# Nanobody design against a bacterial lipocalin-like domain-containing protein

Target sequence: MKNLLSMLLVFSFLCTIGCEDDEATTSDTVVGVWNMISITILSDGNTMNIDAGSDYSMVMTFNEDGTYSNQGVMDGESHSESGTWSTSGNTLTTIFDDEGETITDVWDYTLSGSSLSITITDTDEEGTFTITYNFTKG

Starting nanobody: EVQLVESGGGVVQPGGSLRLSCVASRIRPLYGLKAWYRQTPGNQRDWLATIVFMIAINYADSVKGRFTVSRDNAKNTVYLQMNSLRPEDTALYYCRDPHPEYWGQGTLVTVSS

The predicted pose of the binder on its target:
Amino acid sequence: MKNLLSMLLVFSFLCTIGCEDDEATTSDTVVGVWNMISITILSDGNTMNIDAGSDYSMVMTFNEDGTYSNQGVMDGESHSESGTWSTSGNTLTTIFDDEGETITDVWDYTLSGSSLSITITDTDEEGTFTITYNFTKG
Amino acid sequence: EVQLVESGGGVVQPGGSLRLSCVASRIRPLYGLKAWYRQTPGNQRDWLATIVFMIAINYADSVKGRFTVSRDNAKNTVYLQMNSLRPEDTALYYCRDPHPEYWGQGTLVTVSS
């Protein structure tokens, strides 16, 4: 005799509707509108600085809902991108969809008062190259 | 996918000049960096020059004074002007975008008498 072992897998997901929301927002969040004031380039111990102007400008917006936008001019050509952002420690991550390809960028960032710096480092076997975008809150 | 397409290679006599082109399929606001490399058979790629936006940042000692990197953003193109070419400049020349990392397929430069 064989009892039929019925295992009813309950697919009831805990769809909590609790809309209590914890927000651990601190004064160190990147939320806001940021205007680029300069780009600093470091290569092999040499430092160069490019001031923002009509040929090199950028406005980054980070929204509380986790979305971002970036609108810039690079050598007279306009660009824009948008997507999502997150932070973890000193790391800022942006994700956007470029014509069906998901692009993830990971930046080092420093936030102090009304100043934000976002840094990318490229290291190959020949050395280290750093670009820092310097912003002020708008 | 992002594509980098090099062109302008060919055969040239010692002392001659060539201009290489690297065309990228897209522009990104936060990245203006491109670099040129070259490779001879059986060897690793050698870095030659780096440009950020319109500014040439640095050159390898072996090409400084002879090669010039420049950029035309309206055409989404980076150039390598090569002057005073020598037989040791014979190589496959590559353009690199570091983020996301892409390499072109290369363009061959042959310097021979």
């Amino acid at each position: 005799m064989k009892n039929l072992l019925s295992m009813l897998l309950v697919f009831s997901f805990l769809c909590t509707i609790g809309c209590e929301d914890d927000e651990a927002t601190t004064s160190d969040t990147v939320v806001g509108v940021w205007n680029m004031i300069s780009i600093t380039i470091l290569s092999d111990g040499n430092t160069m600085n490019i001031d923002a102007g009509s040929d090199y400008s950028m406005v980054m917006t980070f929204n509380e809902d986790g979305t971002y936008s970036n609108q810039g001019v690079m050598d007279g050509e306009s660009h824009s991108e948008s997507g999502t952002w997150s932070t973890s420690g000193n790391t800022l991550t942006t994700i956007f969809d470029d014509e069906g390809e998901t692009i993830t960028d990971v930046w080092d960032y420093t936030l102090s008062g009304s100043s934000l710096s976002i840094t990318i480092t490229d290291t190959d076997e020949e050395g280290t190259f750093t670009i820092t975008y310097n912003f002020t809150k708008g | 996918e992002v594509q980098l397409v090099e062109s302008g290679g060919g055969v040239v006599q010692p002392g001659g000049s060539l201009r290489l082109s690297c065309v990228a399929s897209r522009i990104r606001p936060l990245y203006g960096l491109k670099a040129w490399y070259r490779q001879t058979p059986g060897n690793q790629r050698d870095w030659l020059a780096t440009i950020v936006f319109m500014i040439a940042i640095n050159y390898a000692d072996s090409v400084k004074g002879r090669f010039t990197v420049s950029r035309d953003n309206a055409k989404n193109t980076v150039y390598l002007q090569m002057n005073s070419l020598r037989p040791e400049d014979t190589a496959l020349y590559y353009c690199r975008d570091p983020h996301p990392e892409y390499w072109g397929q290369g363009t061959l430069v042959t310097v021979s008498s």

The site lies mostly on the target's strands, where hydrophobic residues such as Ile41, Trp107, Phe129 and Ile131 sit alongside acidic ones such as Asp122 and Asp124. All structures and binding effects here are computed predictions, not measurements.

Each trial modifies the reference, the best design so far. Changed residues are always the binder's, and their contact partners the target's. Numbering is sequential along each chain.

## T50S/V52I/R96K

In CDR2, Thr50 touches target Phe129, and Val52 touches Ile41, Phe129 and Ile131. CDR3's Arg96 pairs with Asp122. Would this variant bind less well than the starting reference?

No, it is predicted to bind about as well. Ile52 keeps valine's partners, while Ser50 and Lys96 lose steady contact, suggesting those interactions are dispensable or offset. The reference stays.

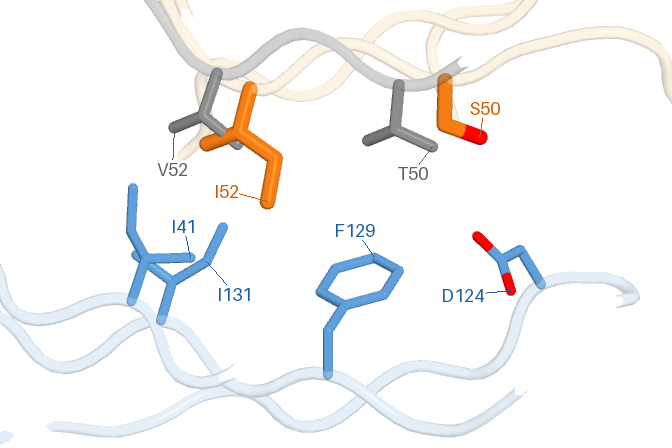
V52I and T50S near target Ile41, Phe129 and Ile131, with old side chains gray, new ones orange and target residues blue. Here and below, any dashes link polar atoms that lie close in one sampled model; the text goes by what most predictions agree on, which may be fewer bonds.

## T50E/P100L

Thr50 rests on target Phe129, and CDR3's Pro100 grazes Ile103. What happens to binding?

Predicted binding goes down. Glu50 trades Phe129 for a hydrogen bond to Ser43, and Leu100 finds no lasting partner. A carboxylate may be unwelcome in this acidic neighborhood.

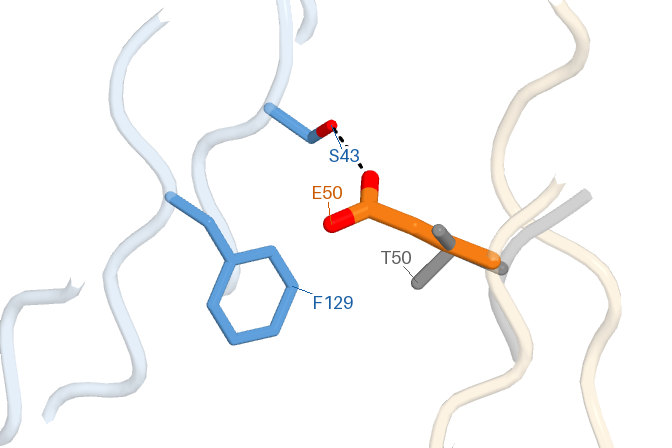
T50E beside target Ser43 and Phe129.

## L33W/N58P

CDR1's Leu33 touches target Phe129, and CDR2's Asn58 hydrogen-bonds to Asp44. Would this swap improve the binder?

No, the prediction is a lateral move. Trp33 adds Ile120 and Ile131, while Pro58 loses the hydrogen bond, so gain and loss may cancel. Neither change is kept.

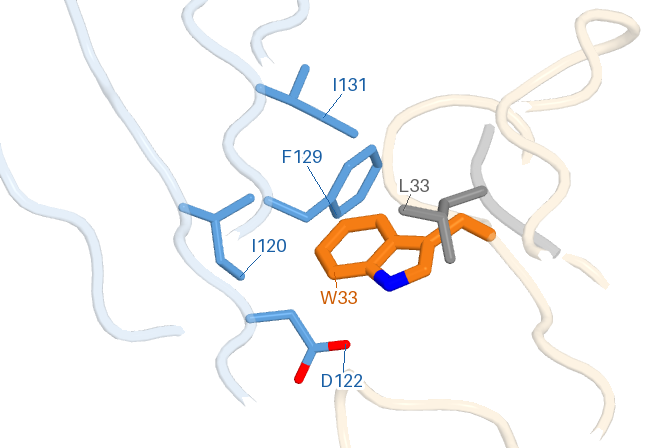
L33W among target Ile120, Phe129 and Ile131.

## G32F/K34M/N58H

CDR1's Gly32 and Lys34 have no stable partners, while Asn58 bonds to target Asp44. Is binding better after these changes?

Yes, predicted binding improves, and this becomes the reference. His58 hydrogen-bonds to Ser43, Asp44 and Asp124 and lies against Asp124 and Glu126. Its polar ring plausibly suits this acidic patch, and binder Tyr31 also gains a bond to Asp122. Phe32 and Met34 make no steady contact but could reshape CDR1, so the credit cannot be assigned.

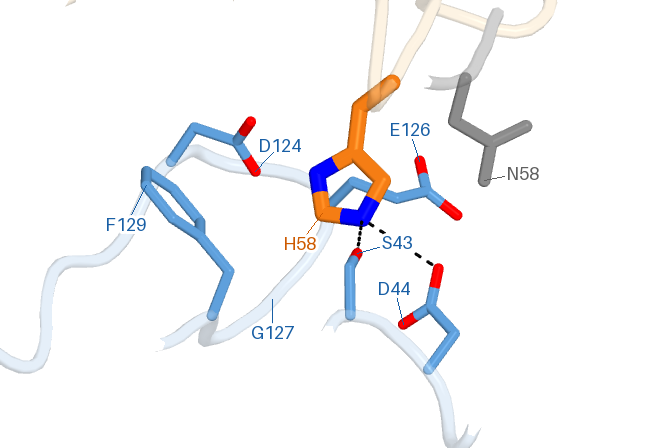
N58H near target Ser43, Asp44, Asp124 and Glu126.

## I27R/M54H

CDR1's Ile27 now lacks a steady partner, and CDR2's Met54 skims target Tyr56 and Asp75. Would this variant bind less well?

Yes, in the prediction. Arg27 pairs with Glu77 and His54 bonds to Asp75, but binder Leu30 loses Met60, and binder Tyr31 loses Asp122 and Ile131. The new polar contacts may not repay that disturbance.

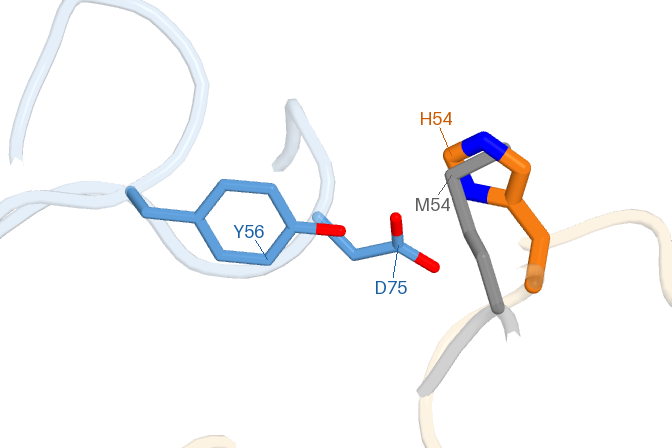
M54H beside target Tyr56 and Asp75.

## M54N/H58N

Met54 makes only glancing contact, whereas His58 bonds to target Ser43, Asp44 and Asp124. How does binding respond?

It is expected to fall. Asn54 bonds to Asp75, but Asn58 merely brushes Ser43 and Asp44. Losing histidine's network is a likely cause.

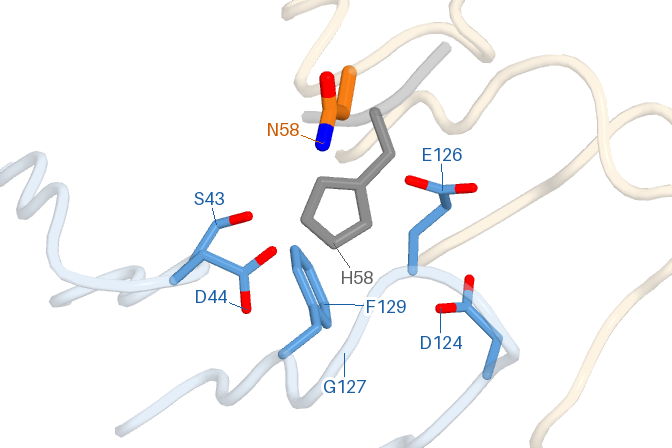
H58N near target Ser43, Asp44 and Asp124.

## L30V/L33K/Y102F

CDR1's Leu30 nestles against target Met58, Met60 and Trp107. Leu33 touches Phe129, and CDR3's Tyr102 bonds to Glu101. Would these changes be an improvement?

No, a predicted setback. Lys33 forms salt bridges with Asp122, Asp124 and Glu126, but Val30 leaves the hydrophobic cluster for His79, and Phe102 loses Glu101. Added charge pairing apparently cannot cover these losses.

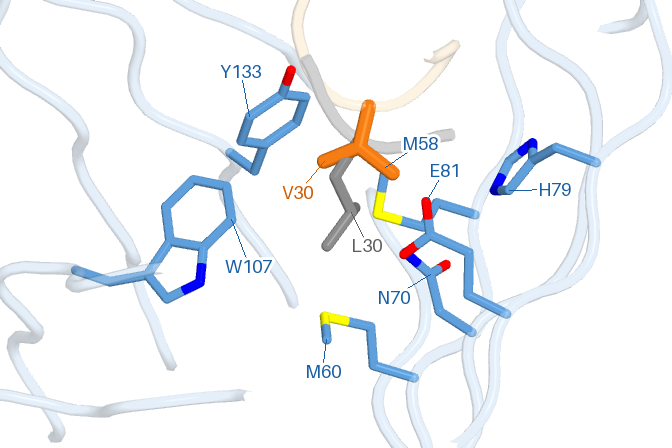
L30V with target Met58, Met60, His79 and Trp107.

## R26G/P29V/Y31G

In CDR1, Arg26 pairs with target Asp98, Pro29 touches His79 and Glu81, and Tyr31 contacts Ile120, Ile131 and Asp122. Would this variant bind less well?

Yes, modelled binding weakens. Val29 reaches further partners, including Met58 and Asn70, and Gly31's backbone bonds to Tyr133. However, the glycines remove a salt bridge and aromatic packing, and may loosen the loop.

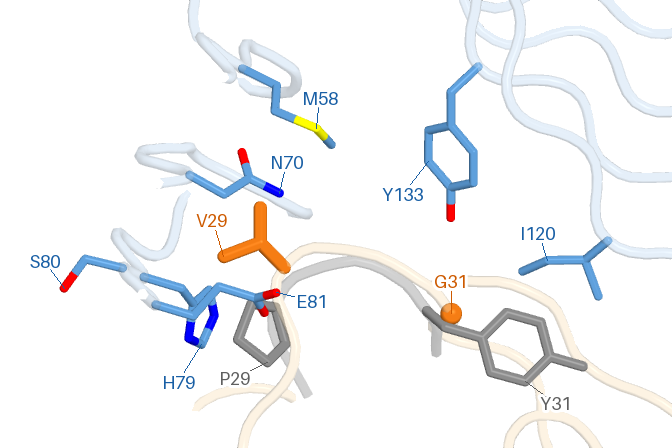
P29V and Y31G near target Met58, His79, Ile120 and Tyr133.

## T50N/V52W/F53Y

Thr50 contacts target Asp124 and Phe129; Val52 touches Ile41, Phe129 and Ile131; neighboring Phe53 meets Ile39, Met74 and Tyr133. What happens to binding?

It is predicted to stay put, and the reference stands. Asn50 keeps the Asp124 bond, Trp52 lies against Ile120, Ile131 and Tyr133, and Tyr53 against Tyr56 and Met74. This hydrophobic surface seems to accept alternative packing.

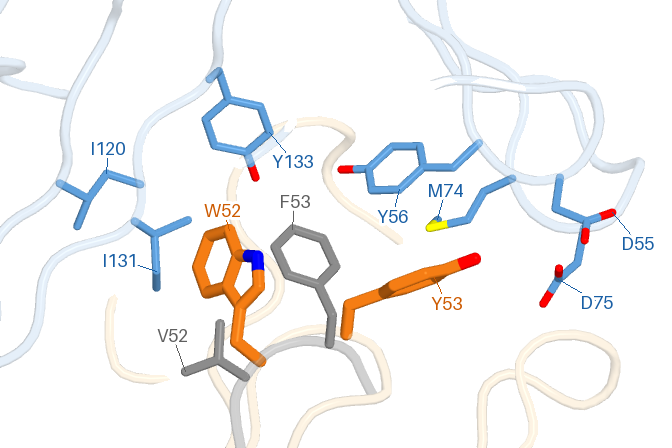
F53Y and V52W among target Tyr56, Met74, Ile131 and Tyr133.

## L30S/H58N

Leu30 sits against target Met58, Met60 and Trp107, while His58 links Ser43, Asp44 and Asp124. Would this pair improve on the reference?

No, computed binding is worse. Ser30 disengages, and Asn58 retains only Asp44. Serine is probably too small and polar for the cluster, though either change could be responsible.

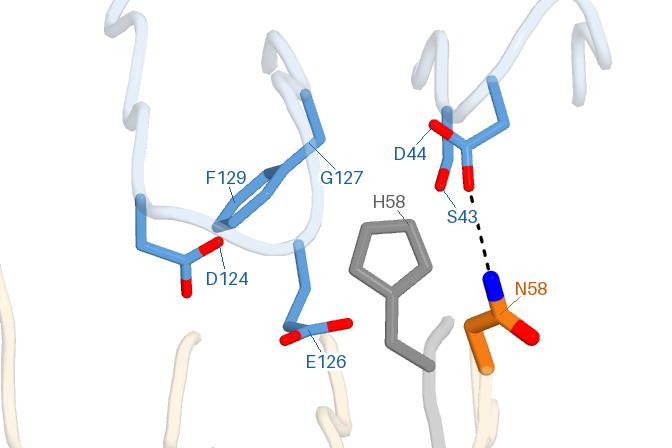
H58N with target Ser43, Asp44 and Asp124.

## Y31P/H99N

Tyr31 covers target Ile120 and Ile131, and both it and CDR3's His99 hydrogen-bond to Asp122. Is binding better afterward, or not?

It is predicted to be worse. Pro31 keeps only Ile120, Asn99 makes faint contacts, and binder Leu30 loses its backbone bond to Tyr133. Removing both bonds to Asp122 probably contributes.

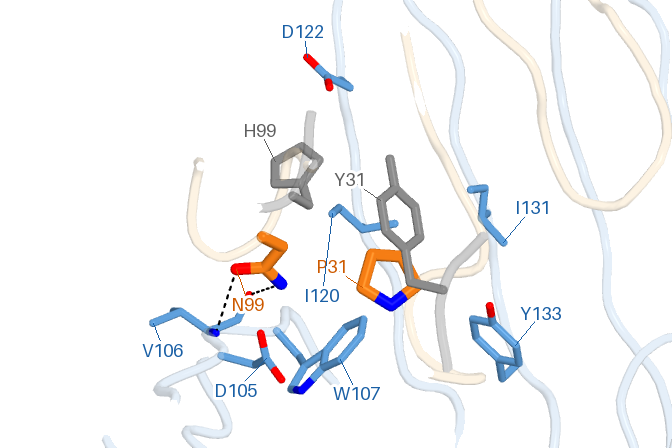
Y31P and H99N near target Ile120, Asp122 and Ile131.

## R26H/Y102L

Arg26 forms a salt bridge with target Asp98, and Tyr102 bonds to Glu101. Would this variant bind less well?

Yes, weaker binding is expected. His26 scarcely reaches Asp98, and Leu102 loses contact. Shorter, mostly neutral histidine and nonpolar leucine seem poor partners for these carboxylates.

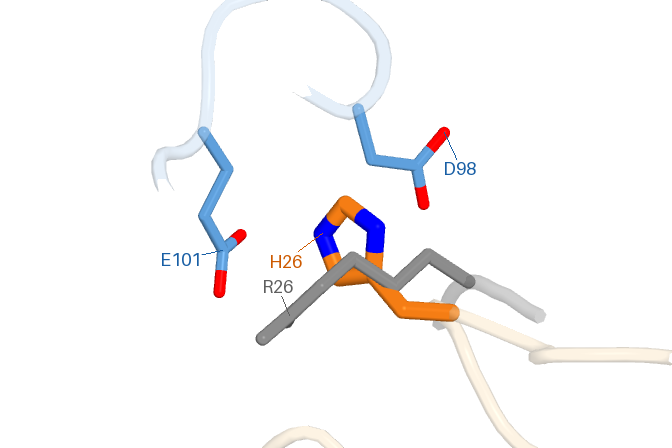
R26H near target Asp98 and Glu101, with the old binder laid onto the new pose.

## P29N/T50K

Pro29 rests on target His79 and Glu81, while Thr50 contacts Asp124 and Phe129. Which way does binding move?

Down, by prediction. Lys50 gains a salt bridge to Asp124 but loses Phe129, and Asn29 has no stable partner. Lost packing may again outweigh a new charge pair.

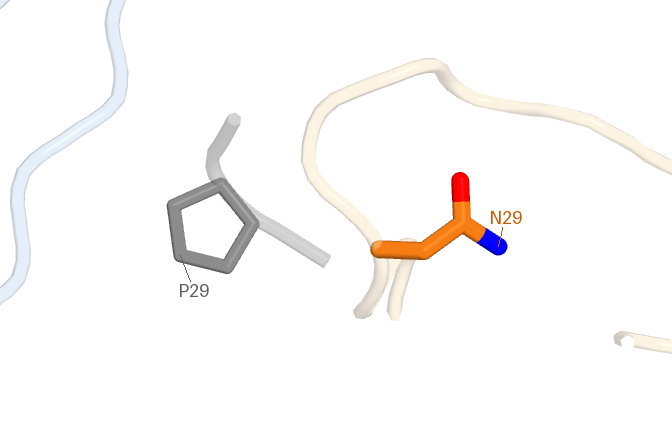
P29N, with the old binder laid onto the new pose.

## P29F/P100M

Pro29 touches target His79 and Glu81, and Pro100 leans on Ile103. Would replacing both prolines improve the binder?

Yes, the predicted improvement is large, and this becomes the reference. Phe29 spreads across Gly72, Val73, Met74 and His79, while binder Arg26 switches its salt bridge from Asp98 to Asp75. Target Gly72, lacking a side chain, plausibly leaves room for a flat ring. Met100 makes no steady contact, although removing that proline could also matter.

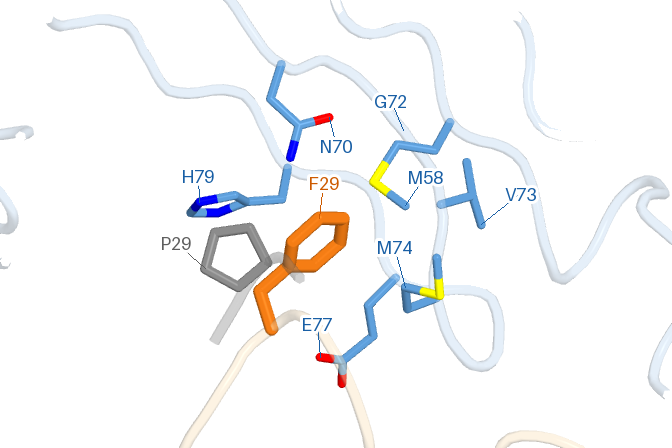
P29F beside target Gly72, Val73, Met74 and His79.

## F29I/L33R/F53W

Phe29 covers the target's Gly72 patch, Leu33 touches Phe129, and Phe53 contacts a group including Ile39, Ile41 and Tyr56. Is binding better after these changes?

No, it is predicted to be far worse. Ile29 still makes contacts, Arg33 pairs with Asp122, and Trp53 bonds to Tyr133. Yet Ile29 misses Val73, Trp53 misses Ile41, and binder Arg26 returns to Asp98. The contacts alone do not explain so large a drop.

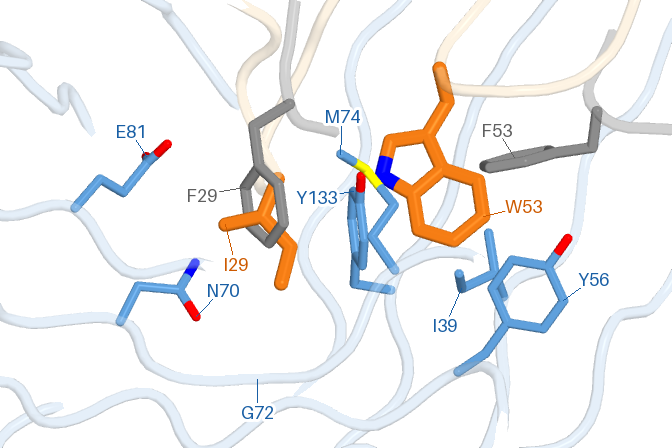
F29I and F53W among target Ile39, Gly72, Met74 and Tyr133.

## R26N/F29T/L33P

Arg26 holds target Asp75 and the Met74 backbone, Phe29 lies over Gly72, and Leu33 meets Phe129. Would this variant bind less well?

Yes, far less well in the model. All three new residues lose steady contact, and the nanobody sits differently, suggesting that these CDR1 positions together help set its orientation.

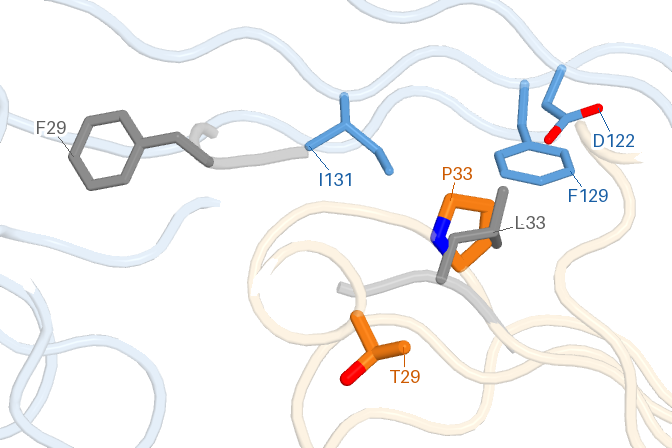
F29T and L33P with target Asp122, Phe129 and Ile131, the old binder laid onto the new pose.

## R26Q/F29I/T50I

Arg26 pairs with target Asp75, Phe29 covers the Gly72 patch, and Thr50 bonds to Asp124. What happens to binding?

Predicted binding falls sharply. The pose shifts: Gln26 bonds to Asp98, Ile29 trades Val73 for Met58, and Ile50 touches Phe129. Binder positions 50 and 58 both lose their Asp124 bonds, which may compound the loss of the ring and salt bridge.

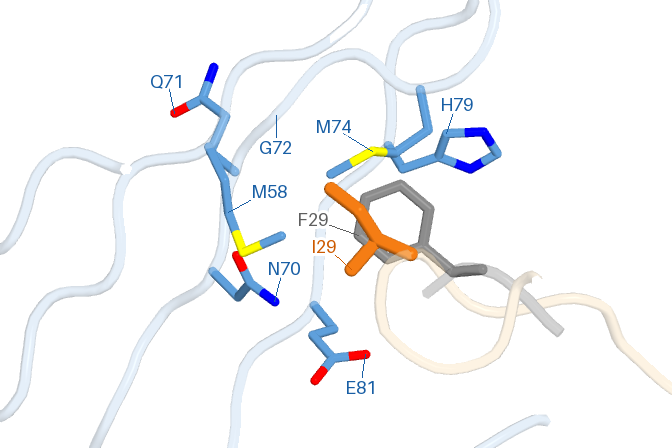
F29I near target Met58, Gly72, Met74 and His79.

## L33I/H58A/H99Y

Leu33 touches target Phe129; His58 bonds to Ser43, Asp44 and Asp124; His99 bonds to Asp122. Would this swap be an improvement?

No, a large predicted setback. Ile33 adds Ile131, but Ala58 and Tyr99 only graze the target, and the nanobody shifts. Losing both histidines' hydrogen bonds is the likeliest explanation.

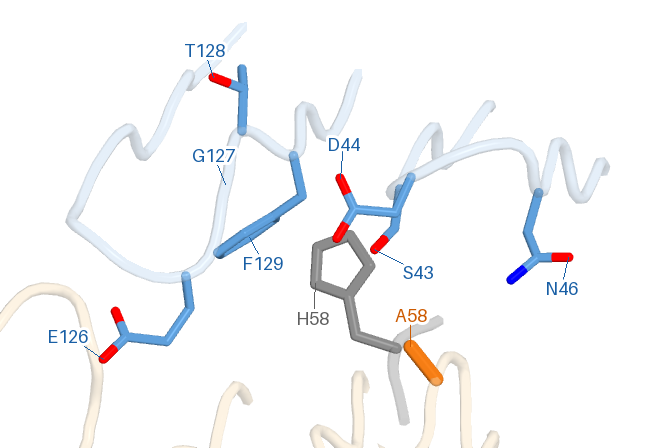
H58A near target Ser43, Asp44 and Glu126.

## The resulting design

The best design carries P29F/G32F/K34M/N58H/P100M and is predicted to bind far better than the start, with a confidently modelled interface.

Final sequence: EVQLVESGGGVVQPGGSLRLSCVASRIRFLYFLMAWYRQTPGNQRDWLATIVFMIAIHYADSVKGRFTVSRDNAKNTVYLQMNSLRPEDTALYYCRDPHMEYWGQGTLVTVSS

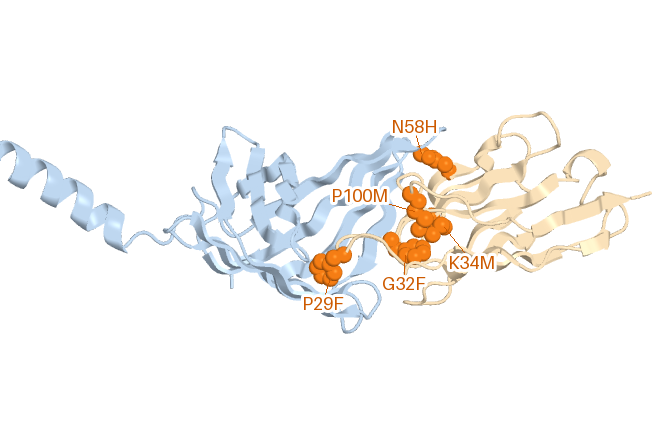
The final complex, with the target pale blue, the binder pale orange and changed side chains as orange spheres.

## What this target wants

The predictions favor hydrophobic packing supported by well-placed hydrogen bonds, though grouped changes make each position's role an inference. In binder CDR1, they favor an aromatic ring at 29 over target Gly72, leucine at 30 against Met58 and Trp107, and a hydrophobic residue at 33 on Phe129. Binder positions 52 and 53 suit hydrophobic or aromatic side chains, with some freedom of size.

The target's acids are best served by binder Arg26 at Asp75, binder Tyr31 and His99 at Asp122, and binder His58 plus a small, neutral polar residue at 50 at Asp124.

The predictions argue against shrinking these anchors or trading packing for charge: every variant with a charged residue at binder position 33 or 50 fares worse, even when it gains salt bridges.